Target, a bacterial UPF0033 domain-containing protein: MAETVDARGLSCPQPVINAHKKMKETGSGTFEVLVDTATSRDNVTRMATREGWNAEVREEGEDILLVLKK

Starting antibody Fv, heavy and light chains: VH: EVQLQQSGAELARPGASVKLSCKASGYDFTSSYMQWVKQRPGQGLEWIGAIRADSGITRYIQNFKGKATLTADKSSSTAYMQLSSLASEDSAVYYCARMRRITGEPHEDYWGQGTSVTVSS VL: DIVMTQSPASLSMAIGEKVTIRCITSTDISNNLNWYQQKPGEPPKLLISEASKLQPGVPSRFSSSGYGTDFVFTIENMLSEDVADYYCLQDYDIPRTFGGGTKLEIK

Predicted structure:
Amino acid sequence: MAETVDARGLSCPQPVINAHKKMKETGSGTFEVLVDTATSRDNVTRMATREGWNAEVREEGEDILLVLKK
Amino acid sequence: EVQLQQSGAELARPGASVKLSCKASGYDFTSSYMQWVKQRPGQGLEWIGAIRADSGITRYIQNFKGKATLTADKSSSTAYMQLSSLASEDSAVYYCARMRRITGEPHEDYWGQGTSVTVSS
Amino acid sequence: DIVMTQSPASLSMAIGEKVTIRCITSTDISNNLNWYQQKPGEPPKLLISEASKLQPGVPSRFSSSGYGTDFVFTIENMLSEDVADYYCLQDYDIPRTFGGGTKLEIK
């Protein structure tokens, strides 16, 4: 069961900060980030790739789920 | 079939408030955003804000913070917009809309018929 | 906020002519641009999403292209039923923002 960082409703740069914090806490493995704008999707994905994590994007209704894996 | 039914026309005095409603049917209202758009007579479209009923998340464009308040009632599948401290520039048609972007697919885009608000002294 | 600069503000075209409307954005929005048509007394109708994807039931004479900051909407072979106001809308970020609109008339 993967942990989820809920960053919906948050303004830039908070979604990236929260996702990055979880990456540092976890180190490796799988966790998820929920966002609600294309900007947040792109920014979190870009940061994740830079940090060596793979990012899979899934549409979940009105939400965008990012599955981050290292 | 998706339908968005908006409340009837409003006539108000300056300084008053009005509360507009938008009743949704044909989709899962609770887990969806409802968006609101303003159009003054002969003018373009202005995005006001959006609300998601299940989480209570609201988003507003800066010009409408303090002017518009978005709420939702899950049990009646109804979204509301209250406009406060009405002035002549608030005279407009107000739309509710479901504007759901879907990456790689046709978007789900449905609009109410609009509610006219007229502010006169 | 992302500023949408739409041009021209008004346009008169003869039946059968090609209509061209542009939308320039203040920042890169990739393909997150939509085109709406609005006829008098009606709510807006979405014609095109993701810069180039026609919505179901929209005639193929409507098209659009673009990426990043520069987008073009085209009507091939204008018909009388195409008389309307047209708007671009970005849905890349919140707040969503509309272009200023283009009033299309028969010459």
């Amino acid at each position: 069961m993967a942990e989820t960082v809920d960053a919906r409703g948050l303004s830039c740069p908070q979604p990236v900060i929260n996702a990055h914090k979880k990456m540092k806490e976890t180190g490796s493995g799988t966790f998820e980030v929920l966002v609600d704008t294309a900007t947040s999707r792109d920014n979190v994905t870009r940061m994740a790739t830079r940090e060596g994590w793979n990012a899979e994007v899934r549409e979940e209704g009105e939400d965008i789920l990012l599955v981050l894996k290292k | 079939e998706v339908q968005l039914q908006q409340s009837g026309a409003e006539l108000a005095r300056p300084g008053a408030s009005v509360k507009l409603s938008c009743k949704a049917s044909g989709y899962d209202f609770t887990s969806s955003y409802m968006q609101w758009v303003k159009q003054r007579p002969g003018q373009g479209l202005e995005w006001i804000g959006a609300i998601r009923a299940d989480s209570g998340i609201t988003r507003y464009i800066q010009n409408f913070k303090g002017k518009a308040t978005l709420t939702a009632d899950k049990s009646s599948s109804t979204a509301y917009m209250q406009l406060s401290s009405l002035a002549s520039e608030d005279s407009a048609v107000y739309y509710c809309a479901r504007m759901r972007r879907i990456t790689g697919e046709p978007h789900e885009d449905y609009w109410g018929q609009g509610t006219s608000v007229t502010v006169s002294s | 906020d992302i500023v949408m600069t739409q041009s021209p503000a008004s346009l008169s075209m003869a039946i059968g002519e090609k209509v061209t409307i542009r939308c320039i954005t203040s920042t890169d929005i990739s393909n997150n641009l939509n085109w709406y048509q609005q006829k008098p007394g009606e709510p807006p109708k979405l014609l095109i999403s993701e810069a180039s994807k026609l919505q179901p039931g929209v005639p193929s004479r409507f098209s659009s292209s673009g990426y990043g900051t520069d987008f073009v909407f085209t009507i091939e072979n204008m018909l009388s039923e195409d008389v309307a106001d047209y708007y671009c809308l970005q849905d890349y970020d919140i707040p969503r923002t509309f272009g200023g609109g283009t009033k299309l008339e028969i010459k």

The site comprised target loop residues R8, G9, L10, D36, T37, G61 and E62, helical A38, T39, R41 and D42, and strand residues E59 and D63. The heavy chain faced R8, G9 and an acidic patch, while light-chain CDR-L3 lay against the start of the helix. All structures and outcomes were computed, and none was measured. Numbering ran sequentially along each chain. Each mutant was built on and compared with the reference, the best design so far.

The first mutant combined heavy-chain S to T at position 31 with light-chain Y to I at position 92. S31 had grazed target E62. Y92 had packed against target A38, T39 and D42, hydrogen-bonding to D42 and, backbone to backbone, to the other two. Predicted binding was reduced, and no reliable pose emerged. Isoleucine lacks tyrosine's ring and hydroxyl, a plausible but unisolated cause.

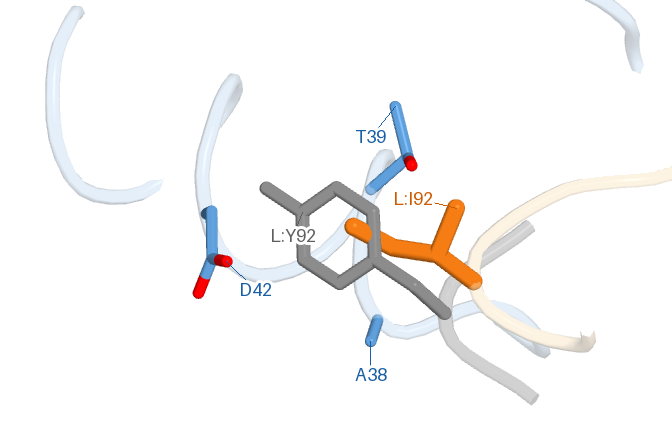
Light-chain Y to I at position 92 beside target A38, T39 and D42, with the old side chain gray, the new one orange and target residues blue. Only one of the repeated predictions is pictured each time, with dashes for its possible hydrogen bonds; the description keeps to bonds found in a majority of the models.

Heavy-chain Y to F at position 33 was paired with light-chain D to A at position 93. Y33 had hydrogen-bonded to target D36 and rested against E62; D93 had touched target T39. Predicted affinity decreased sharply, and the complex could not be modelled with confidence. Phenylalanine has no hydroxyl to offer D36, though the light-chain mutation may also have mattered.

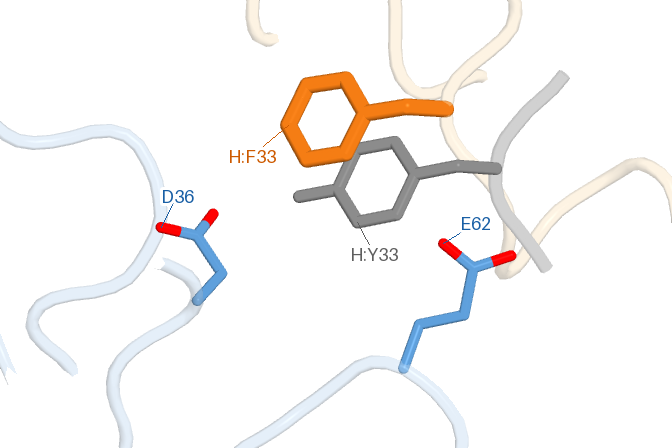
Heavy-chain Y to F at position 33, with target D36 and E62.

Light-chain Y to G at position 92 removed the side chain covering target A38, T39 and D42. Predicted binding was greatly reduced, with no dependable pose. This lone mutation suggested that backbone hydrogen bonding was insufficient here without a side chain to pack on the helix and steady the loop.

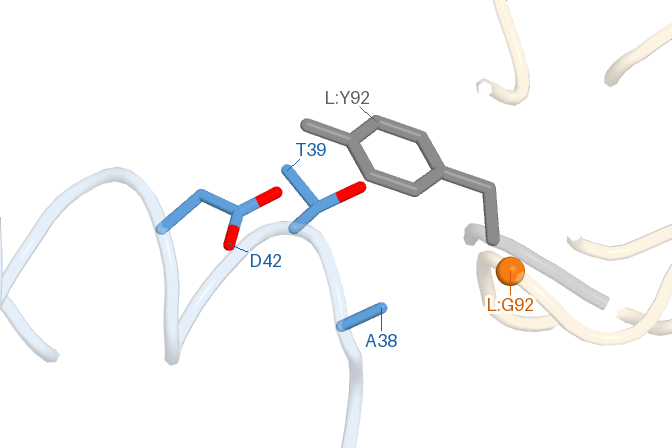
Light-chain Y to G at position 92, with target A38, T39 and D42.

In CDR-H1, heavy-chain S to K at positions 31 and 32 replaced two serines that had only brushed target E62. Predicted affinity decreased. Neither lysine made a lasting contact, and heavy-chain R100 stopped packing against E62. Positive charge near an acidic residue apparently did not suffice to form a salt bridge.

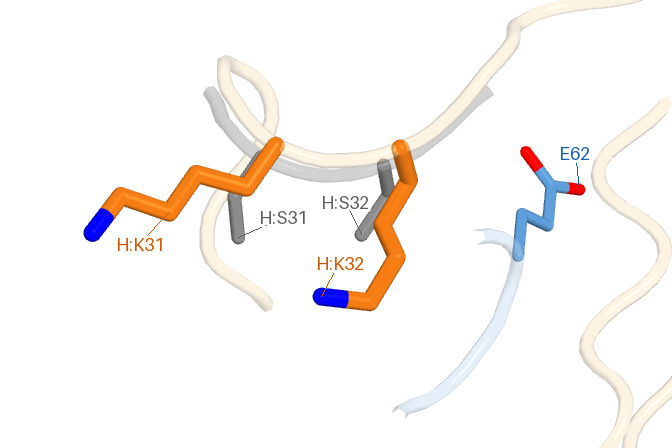
Heavy-chain S to K at positions 31 and 32, with target E62.

Heavy-chain T to A at position 30 and S to L at position 55 changed two residues with no steady hold on the target. Predicted binding was greatly improved, and this mutant became the reference. A30 remained out of contact, while L55 packed against target R8, although heavy-chain R59 lost its salt bridge to target D36. Leucine could cover the aliphatic stem of arginine, a likely benefit, but the two mutations were never separated.

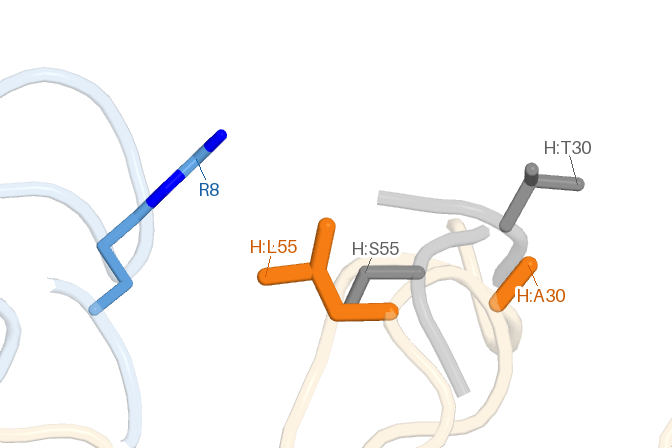
Heavy-chain S to L at position 55 and T to A at position 30, with target R8.

Light-chain Y to H at position 92 put a smaller ring where tyrosine had spanned target A38, T39 and D42. The result was a decrease in predicted affinity. H92 kept the backbone hydrogen bonds and packing with A38 and T39 but lost D42. Light-chain D93 gained a hydrogen bond to T39, which apparently could not replace tyrosine's longer reach.

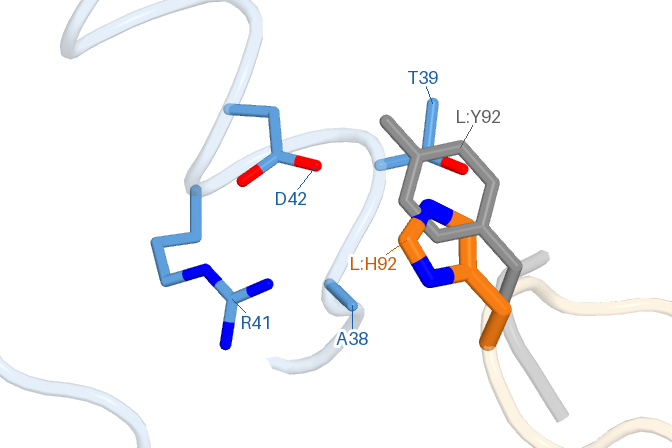
Light-chain Y to H at position 92, with target A38, T39, R41 and D42.

Next came heavy-chain R to H at position 59 with light-chain D to N at position 93. R59 had lain against target G9 and hydrogen-bonded to its backbone; D93 had touched target T39. Predicted binding was reduced. Both new residues kept the packing, but H59 lacked the hydrogen bond, perhaps being too short. Removing the light-chain charge could also have contributed.

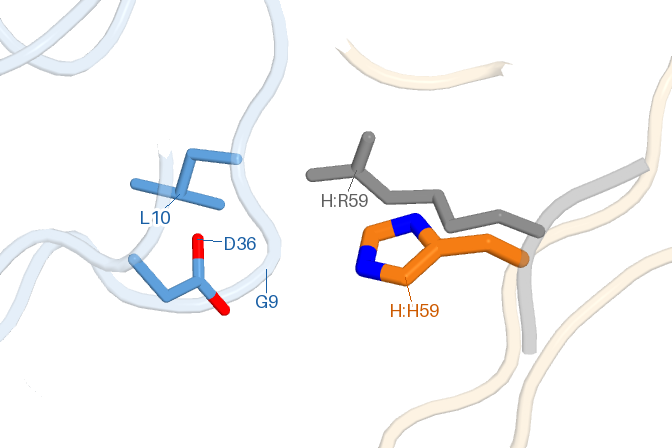
Heavy-chain R to H at position 59, with target G9, L10 and D36.

Heavy-chain Y to W at position 33 accompanied light-chain N to R at position 32. Y33 had packed on target D36 and E62, hydrogen-bonding to D36 and, through a backbone contact, to E62. N32 had skimmed target A38 and R41. Predicted affinity decreased steeply. W33 kept everything except the D36 hydrogen bond, and R32 packed on A38. The missing hydroxyl was again a suspect, as was added positive charge near R41.

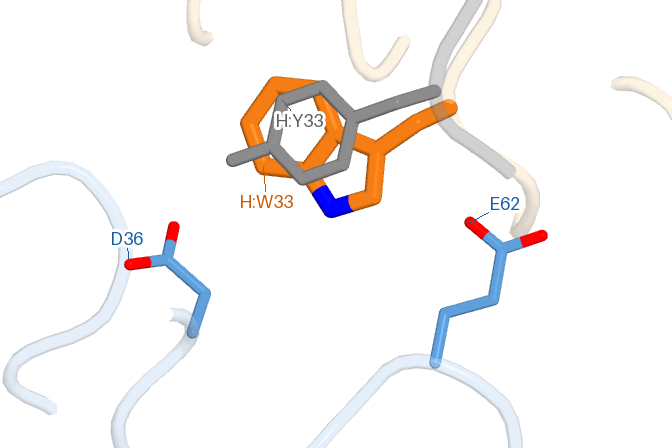
Heavy-chain Y to W at position 33, with target D36 and E62.

Heavy-chain R to Y at position 59 and R to H at position 100 replaced arginines that had contacted target G9 and G61, respectively. Predicted binding was much reduced, and the placement of the Fv became uncertain. Losing two flexible, positive side chains may have suited this largely acidic surface poorly.

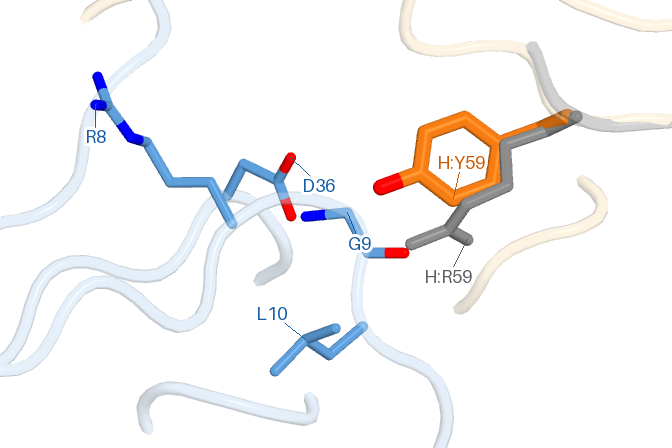
Heavy-chain R to Y at position 59, overlaid on the reference pose, with target R8, G9, L10 and D36.

In CDR-H2, heavy-chain L to D at position 55 and I to L at position 57 altered residues that had packed against target R8 and G9, respectively. A large decrease in predicted affinity followed, without a trustworthy pose. Aspartate might have paired with R8, but the result hinted that nonpolar coverage or isoleucine's particular shape mattered more.

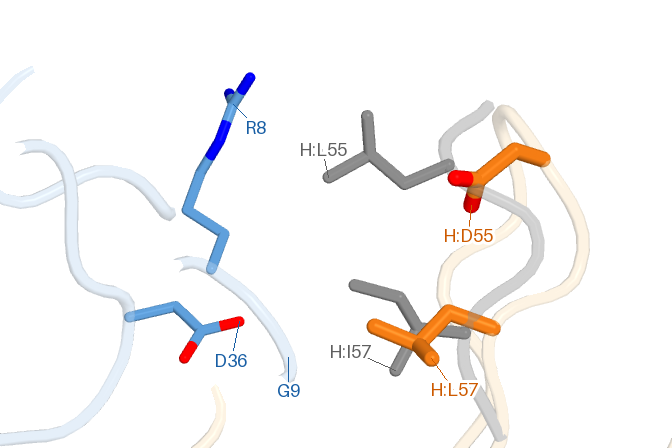
Heavy-chain L to D at position 55 and I to L at position 57, overlaid on the reference pose, with target R8, G9 and D36.

Another mutant carried heavy-chain R to T at position 52 and light-chain N to Q at position 32. R52 had formed a salt bridge with target D63 while sitting near the like-charged R8; N32 had grazed target A38 and R41. Predicted binding was strongly reduced, and no convincing complex formed. Losing the salt bridge possibly outweighed any relief from repulsion, though Q32's share was unknown.

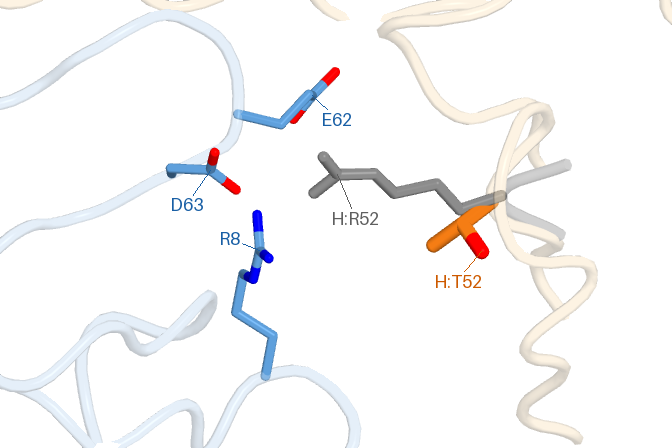
Heavy-chain R to T at position 52, overlaid on the reference pose, with target R8, E62 and D63.

Light-chain I to Y at position 94 replaced a residue that, in the reference, scarcely reached target T37. Predicted affinity increased, making this the new reference. Y94 packed against T37, and heavy-chain R59 regained its salt bridge to target D36. The larger ring probably filled spare room and may have helped position that arginine.

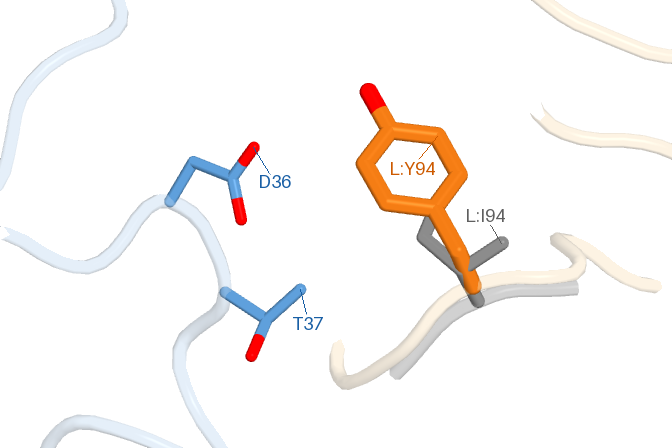
Light-chain I to Y at position 94, with target D36 and T37.

Heavy-chain I to N at position 57 was combined with light-chain Y to V at position 94. I57 had packed on target R8 and G9, and Y94 on target T37. Predicted binding was greatly reduced, leaving the pose unresolved. Polar asparagine and small valine each plausibly gave up useful packing.

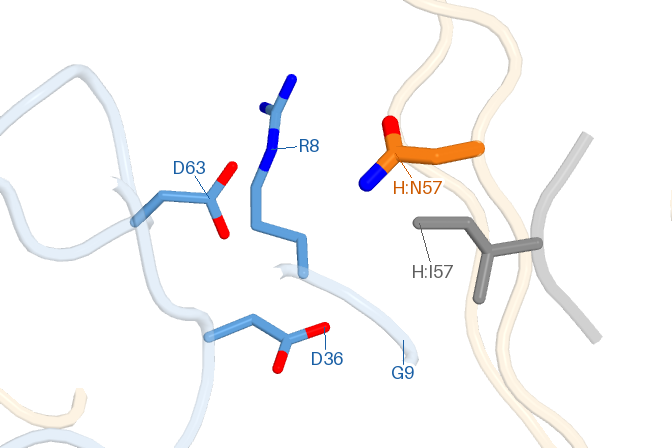
Heavy-chain I to N at position 57, with target R8, G9, D36 and D63.

Heavy-chain R to W at position 101 came with light-chain Y to N at position 92. R101 had sat near the like-charged target R41, and Y92 had engaged target A38, T39 and D42. Predicted affinity decreased markedly. W101 found no stable contact, and heavy-chain R98 lost its salt bridge to target E62. N92 kept the backbone bonds and added hydrogen bonding to T39, but lost the packing and all contact with D42. These losses likely exceeded any gain from removing the repulsion.

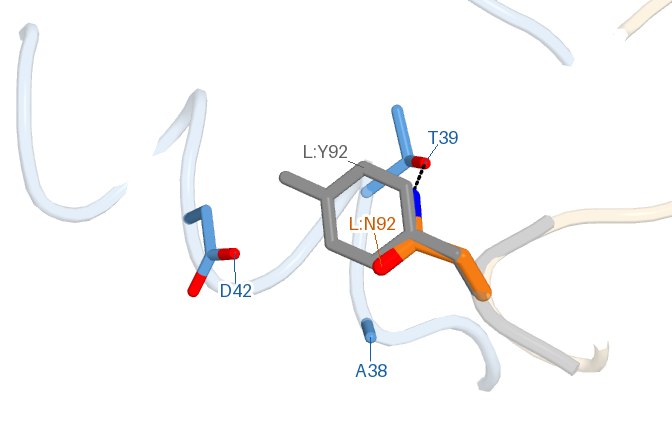
Light-chain Y to N at position 92, with target A38, T39 and D42.

Heavy-chain T to S at position 103 trimmed a CDR-H3 residue that had hydrogen-bonded to target E59. Predicted binding was essentially unchanged, and the reference stayed. S103 kept the bond, suggesting that the methyl group was dispensable.

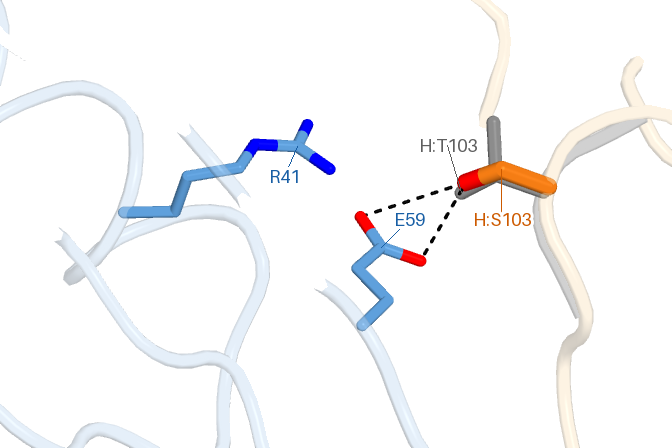
Heavy-chain T to S at position 103, with target R41 and E59.

The best design carried heavy-chain T to A at position 30 and S to L at position 55, plus light-chain I to Y at position 94. Its interface was confidently modelled, and predicted binding was greatly improved over the start.

Final sequences: VH: EVQLQQSGAELARPGASVKLSCKASGYDFASSYMQWVKQRPGQGLEWIGAIRADLGITRYIQNFKGKATLTADKSSSTAYMQLSSLASEDSAVYYCARMRRITGEPHEDYWGQGTSVTVSS VL: DIVMTQSPASLSMAIGEKVTIRCITSTDISNNLNWYQQKPGEPPKLLISEASKLQPGVPSRFSSSGYGTDFVFTIENMLSEDVADYYCLQDYDYPRTFGGGTKLEIK

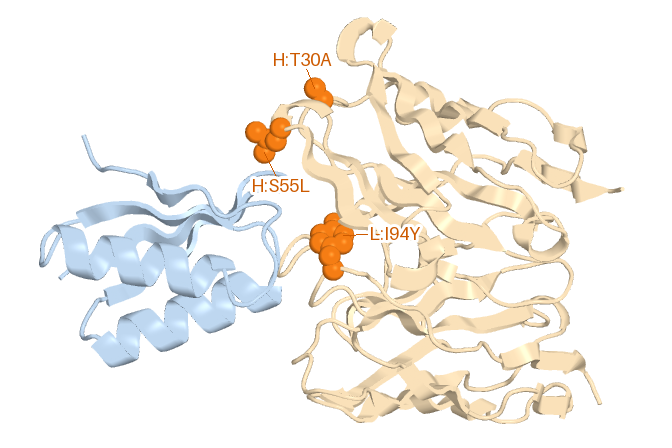
The final complex, with the target pale blue, the binder pale orange and side chains that differ from the start as orange spheres.

Overall, the predictions favored light-chain tyrosines at position 92, reaching along the target helix to D42, and at position 94, against target T37. Both preferences rested on single mutations. With less certainty, since the evidence came from paired mutations, they favored nonpolar heavy-chain L55 and I57 over target R8 and G9, and the hydroxyl of heavy-chain Y33 at target D36. Heavy-chain R52, R59 and R98 supplied salt bridges to target D63, D36 and E62, respectively, and either small hydroxyl residue at heavy-chain position 103 served target E59. The predictions argued against shrinking the light-chain tyrosines, making the CDR-H2 packing residues polar, replacing the interface arginines, or adding lysines merely because an acidic residue lay nearby.